Client: What chemical problem does this site on the ABM domain-containing protein pose for a nanobody?

Consultant: It mixes acidic and basic side chains with nonpolar patches, across helices, strands and loops. A binder has to cover the nonpolar parts while accommodating the charges beside them. The effects I describe come from computed structures and outcomes, so they are plausible but untested.

Client: Here is the target: MFVRTTYATGDPAKLDQAVQALTGEGREQLTKEPGYRGAGLFVDREVGKLLTGTWWQDEEALRASADRMGELRARVLSGFAATMTVDNWEAAVVSRPESVGEDARFRLTRLEFAPTDADALVDAFENGVLPKLRTMRGFLGGTLFLDRTAGRGTVGAVYADRDSLAASRGPVAGVRGEAASKARATVRSVEEFEVVMIDARPPS

And the starting nanobody: QVQLQESGGGLVQAGGSLRLSCAVSGITSPIRFAYWYRQAPGKQRELVAIIASKGSAGYADSAKGRFTISRDNTKNTVYLQMDNLKPEDTAVYYCNANIDFWPYWGQGTQVTVSS

Modelled complex:
Amino acid sequence: MFVRTTYATGDPAKLDQAVQALTGEGREQLTKEPGYRGAGLFVDREVGKLLTGTWWQDEEALRASADRMGELRARVLSGFAATMTVDNWEAAVVSRPESVGEDARFRLTRLEFAPTDADALVDAFENGVLPKLRTMRGFLGGTLFLDRTAGRGTVGAVYADRDSLAASRGPVAGVRGEAASKARATVRSVEEFEVVMIDARPPS
Amino acid sequence: QVQLQESGGGLVQAGGSLRLSCAVSGITSPIRFAYWYRQAPGKQRELVAIIASKGSAGYADSAKGRFTISRDNTKNTVYLQMDNLKPEDTAVYYCNANIDFWPYWGQGTQVTVSS
């Protein structure tokens, strides 16, 4: 399972138009792509931040979609985005959220690590972090994405609502610090978003 | 095709014990995570326990100290040992397994704890 993310910042006043295009024409085109498995759309409407994720069955499907998705991205986001970063990831650990409601929230944590520590990071997240997070009130699901060559990673976590996200900040900071120390990883950023959409396609 | 079959539910007196089993079949990839959930009549489904690939476990507050989740990877089976059962543990218990990045559900097994 492979993922492409797009992280964009821009004028908050233009964000809703980009969201409407992504959830309309963007989603229609995306769901026709061979090997498509799902998508997520996350926003910070106050700052003007937008994060998308698209899921692909394998690395070939990820690469094969790159030009068409790049053209779509340019068309849909050019009016909003002052900055844009596109990254490709391996999905190393996935706990898909169930029953994501209108008030759902998302936390993104960016990590750096020595490439030789990638397996230790996977183990620390899968067998340490995720069992602890799953028992927190309102936690719905989470992911670990890796770029093993560059030694970069992201943790995504979905919460049921604003209050659950807020209540988790303290306890999760402790869990995050312990896990990062054990895996010799560095936390580079922590950001929070509203969830606009999470789609998933079952395996065939 | 992936199938999850729960068993081991039934009627038990308060203070008693039950062991639930969840047999997973039709898989070509290993179980990454497994969960037990429960749903009492008129309530939302709630997490009871999670077990990761190497046996690390997490528990809801209502289950800590009384329930133990375990797994046998050679049998592709997940267990929930429930001790010191209380009437408030009465629910349908559901197995969930994450396989090849997808959550699969069993049909559930009824647990009824009489006072």

Numbering is sequential along each chain, with no antibody scheme. What does G55S in the binder's CDR2 do?

Consultant: Predicted binding is far weaker. G55 only grazes the target's N127, and with serine there is no reliable placement of the binder. The loop may need a backbone shape that glycine adopts more easily. The starting design remains our template, the best so far.

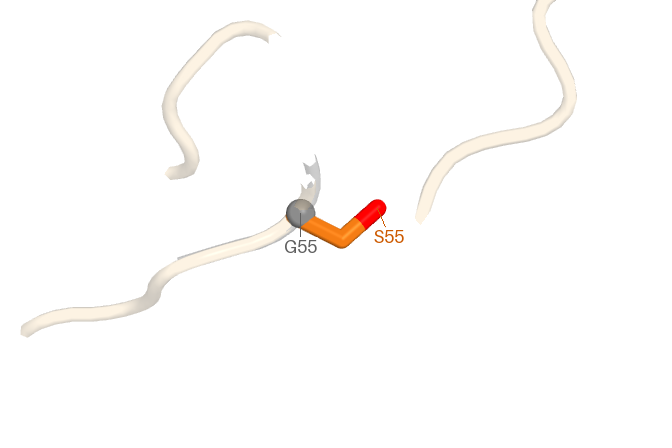
G55S, with no target residue close enough to draw; close-ups show old side chains in gray, new ones in orange and target residues in blue. Here and below, any dashes link polar atoms that lie close in one sampled model; the description keeps to bonds found in a majority of the models.

Client: What about R32E, a charge reversal in CDR1?

Consultant: It is predicted to bind better. R32 makes a salt bridge with the target's E126 and a hydrogen bond to the A92 backbone, whereas E32 has no lasting contact. Elsewhere, the binder's D100 gains a salt bridge and a backbone hydrogen bond with target R37, and its A52 settles against E126. Binder K54 stops resting on target D123, and binder N98 loses its hydrogen bond to the target's V94 backbone. I infer that losing the arginine permits a better overall fit. R32E enters the template.

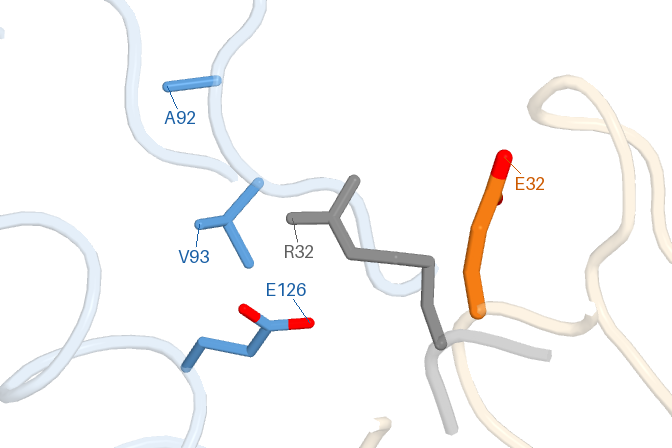
R32E with target residues A92, V93 and E126.

Client: And S56N in CDR2?

Consultant: That design scores below the template. Like serine, asparagine lies against the target's N127 and hydrogen-bonds to its backbone. However, binder F33 loses touch with target V94, and the binder's D100 loses its salt bridge. The larger side chain may shift the binder slightly.

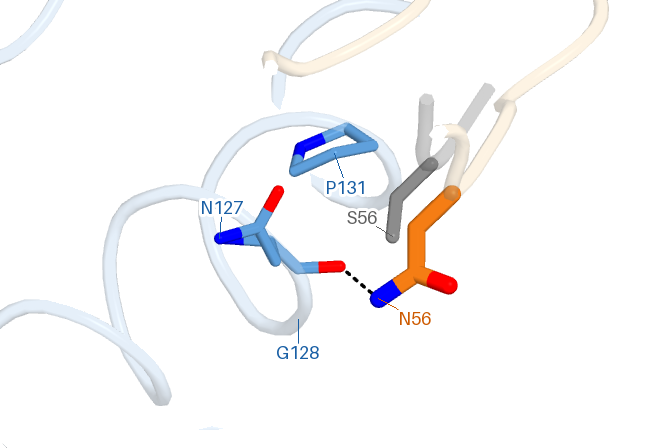
S56N with target residues N127, G128 and P131.

Client: How does Y104N in CDR3 fare?

Consultant: Predicted binding is about the same. Y104 just brushes the target's P203, and asparagine makes no consistent contact, so the ring seems to contribute little. Binder D100 also loses its contacts with target R37 and P203, without an evident cost. The template keeps tyrosine.

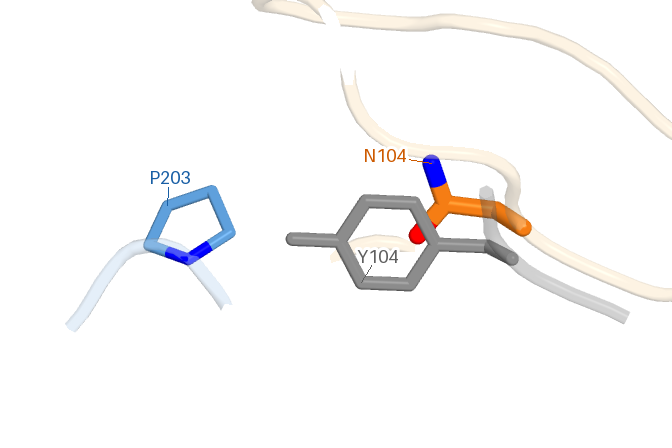
Y104N with target residue P203.

Client: What happens with S56M?

Consultant: It underperforms badly in silico. Serine's hydrogen bond to the target's N127 backbone gives way to an uncertain binding arrangement. Methionine is long and nonpolar, and probably finds too little room against this helix.

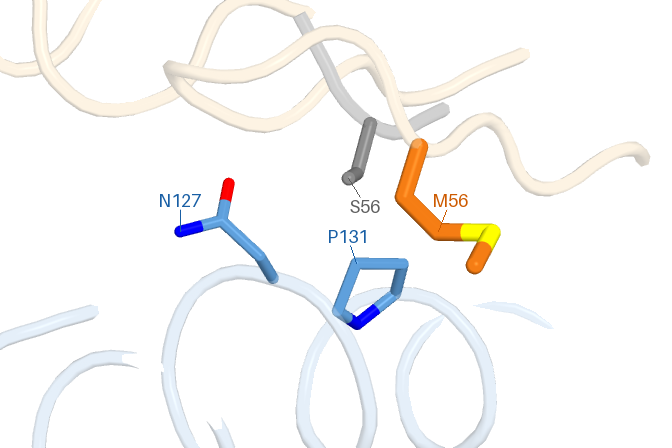
S56M with target residues N127 and P131.

Client: And Y35R in CDR1?

Consultant: It is predicted to bind much worse. Y35 hydrogen-bonds to the target's S95 and lies against R134, while the arginine design has no dependable pose. An aromatic ring is a good neighbor for arginine, and a second positive charge would likely repel it.

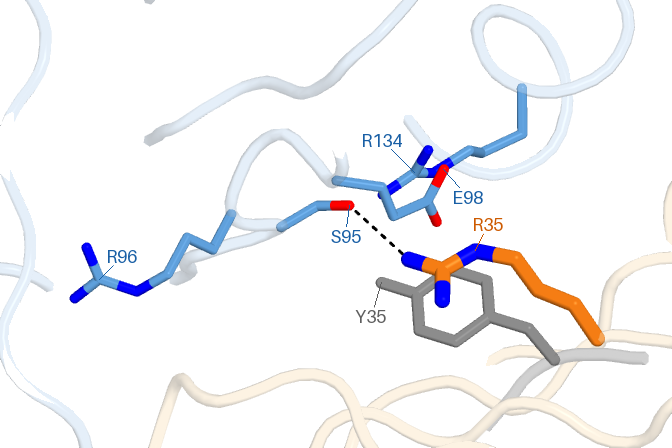
Y35R with target residues S95, R96, E98 and R134.

Client: S53T adds just a methyl group in CDR2. What is the effect?

Consultant: Predicted binding is far weaker. S53 hydrogen-bonds to the target's E126. Threonine also has a hydroxyl, yet the complex can no longer be placed with confidence. Branching so near the backbone may crowd the loop or misdirect that hydroxyl.

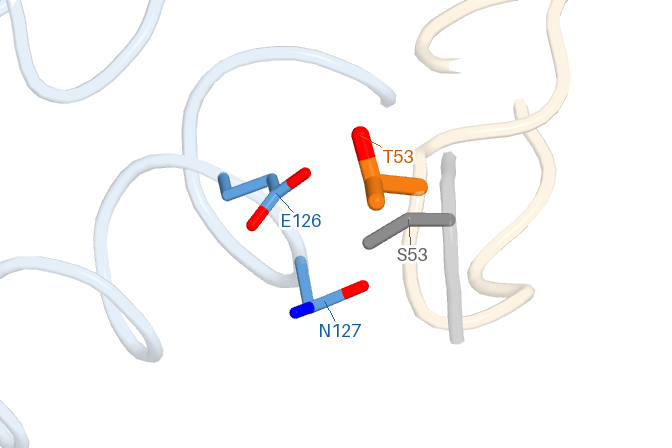
S53T laid onto the earlier design's pose, with target residues E126 and N127.

Client: What does N98D do in CDR3?

Consultant: It outperforms the template in silico. Both asparagine and aspartate only skim the target's V94, S95 and R96, so the contacts do not explain the gain. A negative charge near R96 may help, though no salt bridge appears. The template now carries R32E and N98D.

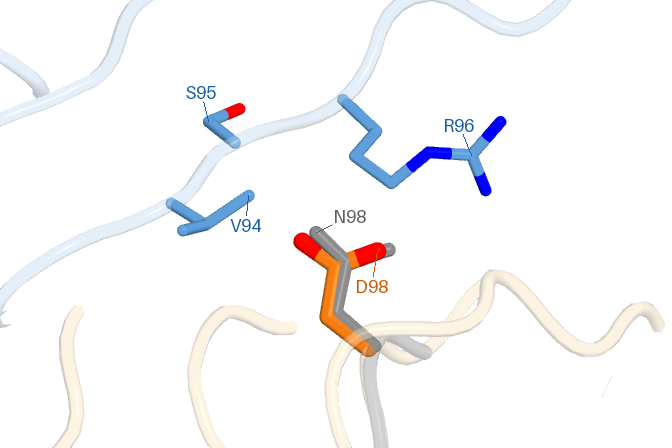
N98D with target residues V94, S95 and R96.

Client: And F101Y, in the same loop?

Consultant: It is predicted to bind worse. F101 rests against the target's M1 and V94. Tyrosine keeps those contacts, adds a hydroxyl bond to the target's A91 backbone, and hydrogen-bonds to R96 through its own backbone. Meanwhile, binder A52 loses contact with target N127. The new bonds may not repay the cost of taking a hydroxyl out of water.

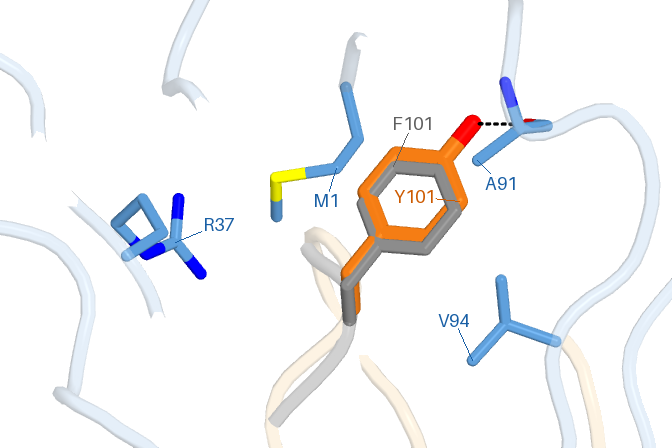
F101Y with target residues M1, R37, A91 and V94.

Client: How about G58S in CDR2?

Consultant: This design scores below the template. G58 makes only glancing contact with the target's P131 and T135. Serine presses against P131 and hydrogen-bonds to its backbone, but may hold the binder away from the helix in doing so.

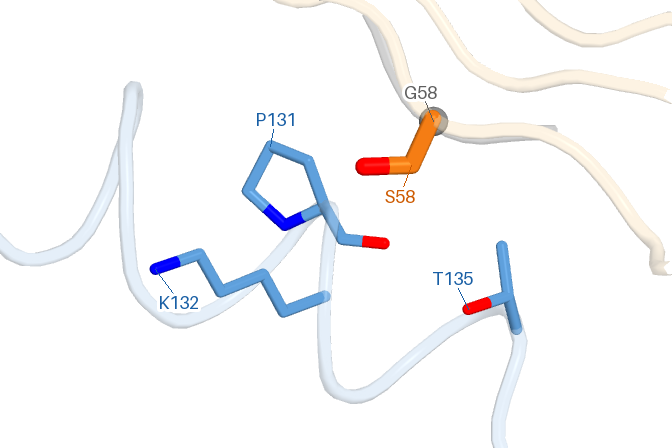
G58S with target residues P131, K132 and T135.

Client: And G58A, without the hydroxyl?

Consultant: Predicted binding is again weaker than the template's. Alanine meets the target's P131 more fully than glycine does. Yet binder F33 loses target V94, and the binder's framework Y37 loses its hydrogen bond to target R134. Even a methyl group seems enough to disturb the fit.

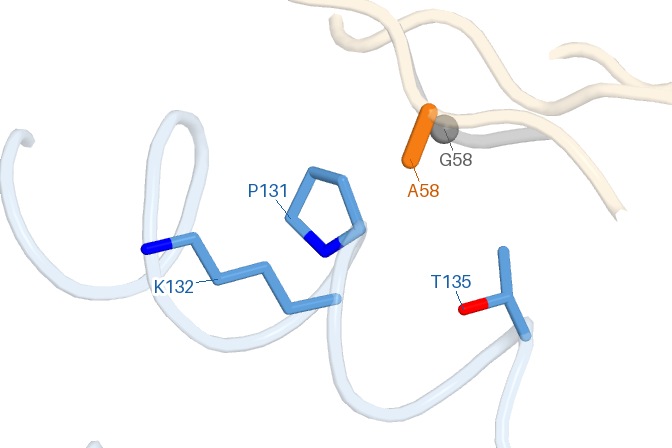
G58A with target residues P131, K132 and T135.

Client: What does S53R do?

Consultant: It underperforms in silico. Arginine could in principle pair with the target's E126, but it hardly reaches that residue, and serine's hydrogen bond is gone. It costs less than threonine did, so size alone is not the explanation. I infer that this position needs a precisely placed hydroxyl.

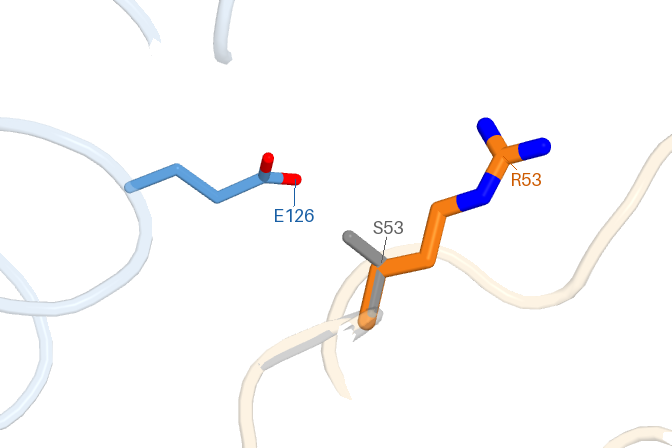
S53R with target residue E126.

Client: And G58Y?

Consultant: It scores far below the template. Where glycine sits lightly by the target's P131 and T135, tyrosine leaves the binding arrangement unresolved. Together with serine and alanine, this suggests a gap too narrow for a side chain.

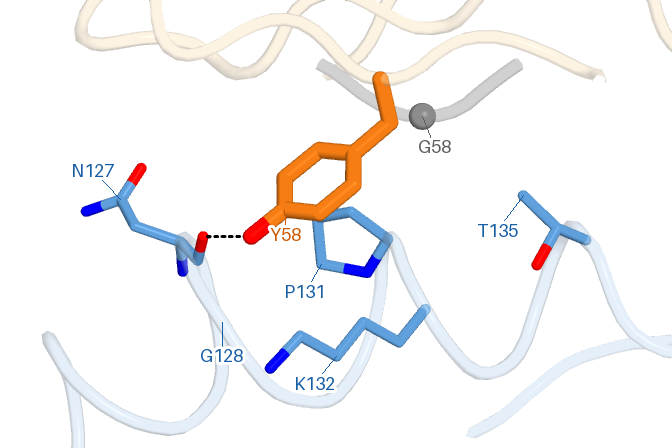
G58Y with target residues N127, G128, P131, K132 and T135.

Client: What about W102V in CDR3?

Consultant: It is predicted to bind much worse. W102 spreads across the target's A200, R201, P202 and P203, and with valine no trustworthy pose emerges. Broad aromatic rings stack well against prolines and arginine. Valine is hydrophobic too, but probably too small to cover this stretch.

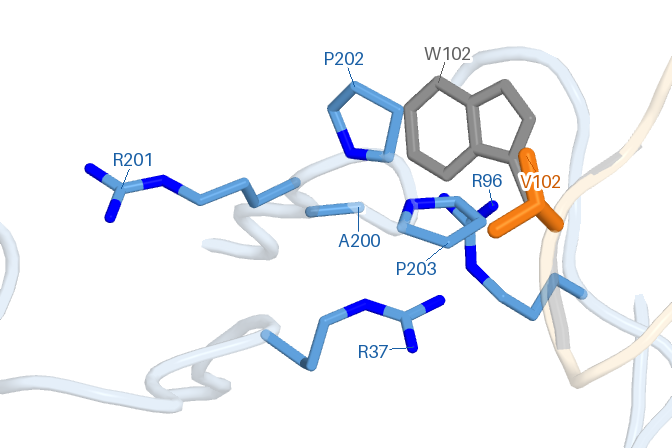
W102V laid onto the earlier design's pose, with target residues R37, R96, A200, R201, P202 and P203.

Client: How does S56G fare?

Consultant: Predicted binding is stronger. Serine lies against the target's N127 and bonds to its backbone, while glycine hydrogen-bonds to N127 through its own backbone. Since asparagine and methionine both fared worse, I infer that less bulk lets CDR2 sit more comfortably against the helix. S56G joins the template.

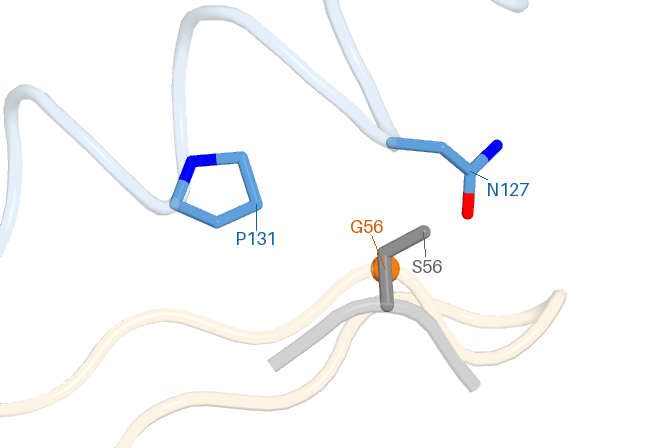
S56G with target residues N127 and P131.

Client: Which design is best overall?

Consultant: The one combining R32E, N98D and S56G. It is predicted to bind far better than the start, with a confidently modelled interface.

Its sequence is: QVQLQESGGGLVQAGGSLRLSCAVSGITSPIEFAYWYRQAPGKQRELVAIIASKGGAGYADSAKGRFTISRDNTKNTVYLQMDNLKPEDTAVYYCNADIDFWPYWGQGTQVTVSS

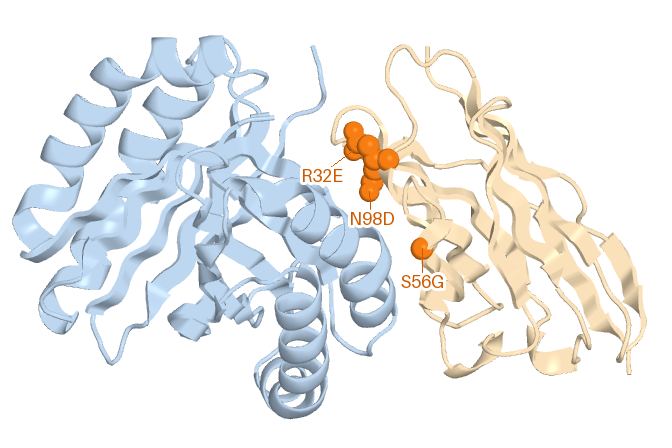
The final complex, with the target pale blue, the binder pale orange and side chains that differ from the start as orange spheres.

Client: So what does this target want from a binder?

Consultant: The predictions favor aromatic side chains at the main contacts: W102 across target residues 200 to 203, F101 against target M1 and V94, and Y35 beside target R134. Binder F33, L47 and I50 add nonpolar contact, Y37 bonds to target E98 and R134, and D100 pairs with target R37, though none of those was varied.

Along the target helix from E126 to T135, they favor a compact CDR2, with serine at binder position 53 and glycine at 55, 56 and 58. They also prefer glutamate to arginine at 32 and aspartate to asparagine at 98, although neither acid forms a steady bond to the target.

They argue against bulk in CDR2, arginine at 35, a hydroxyl on the ring at 101 and a small side chain at 102. An added hydrogen bond is not enough by itself, as G58S and F101Y both gain bonds yet are predicted to bind worse.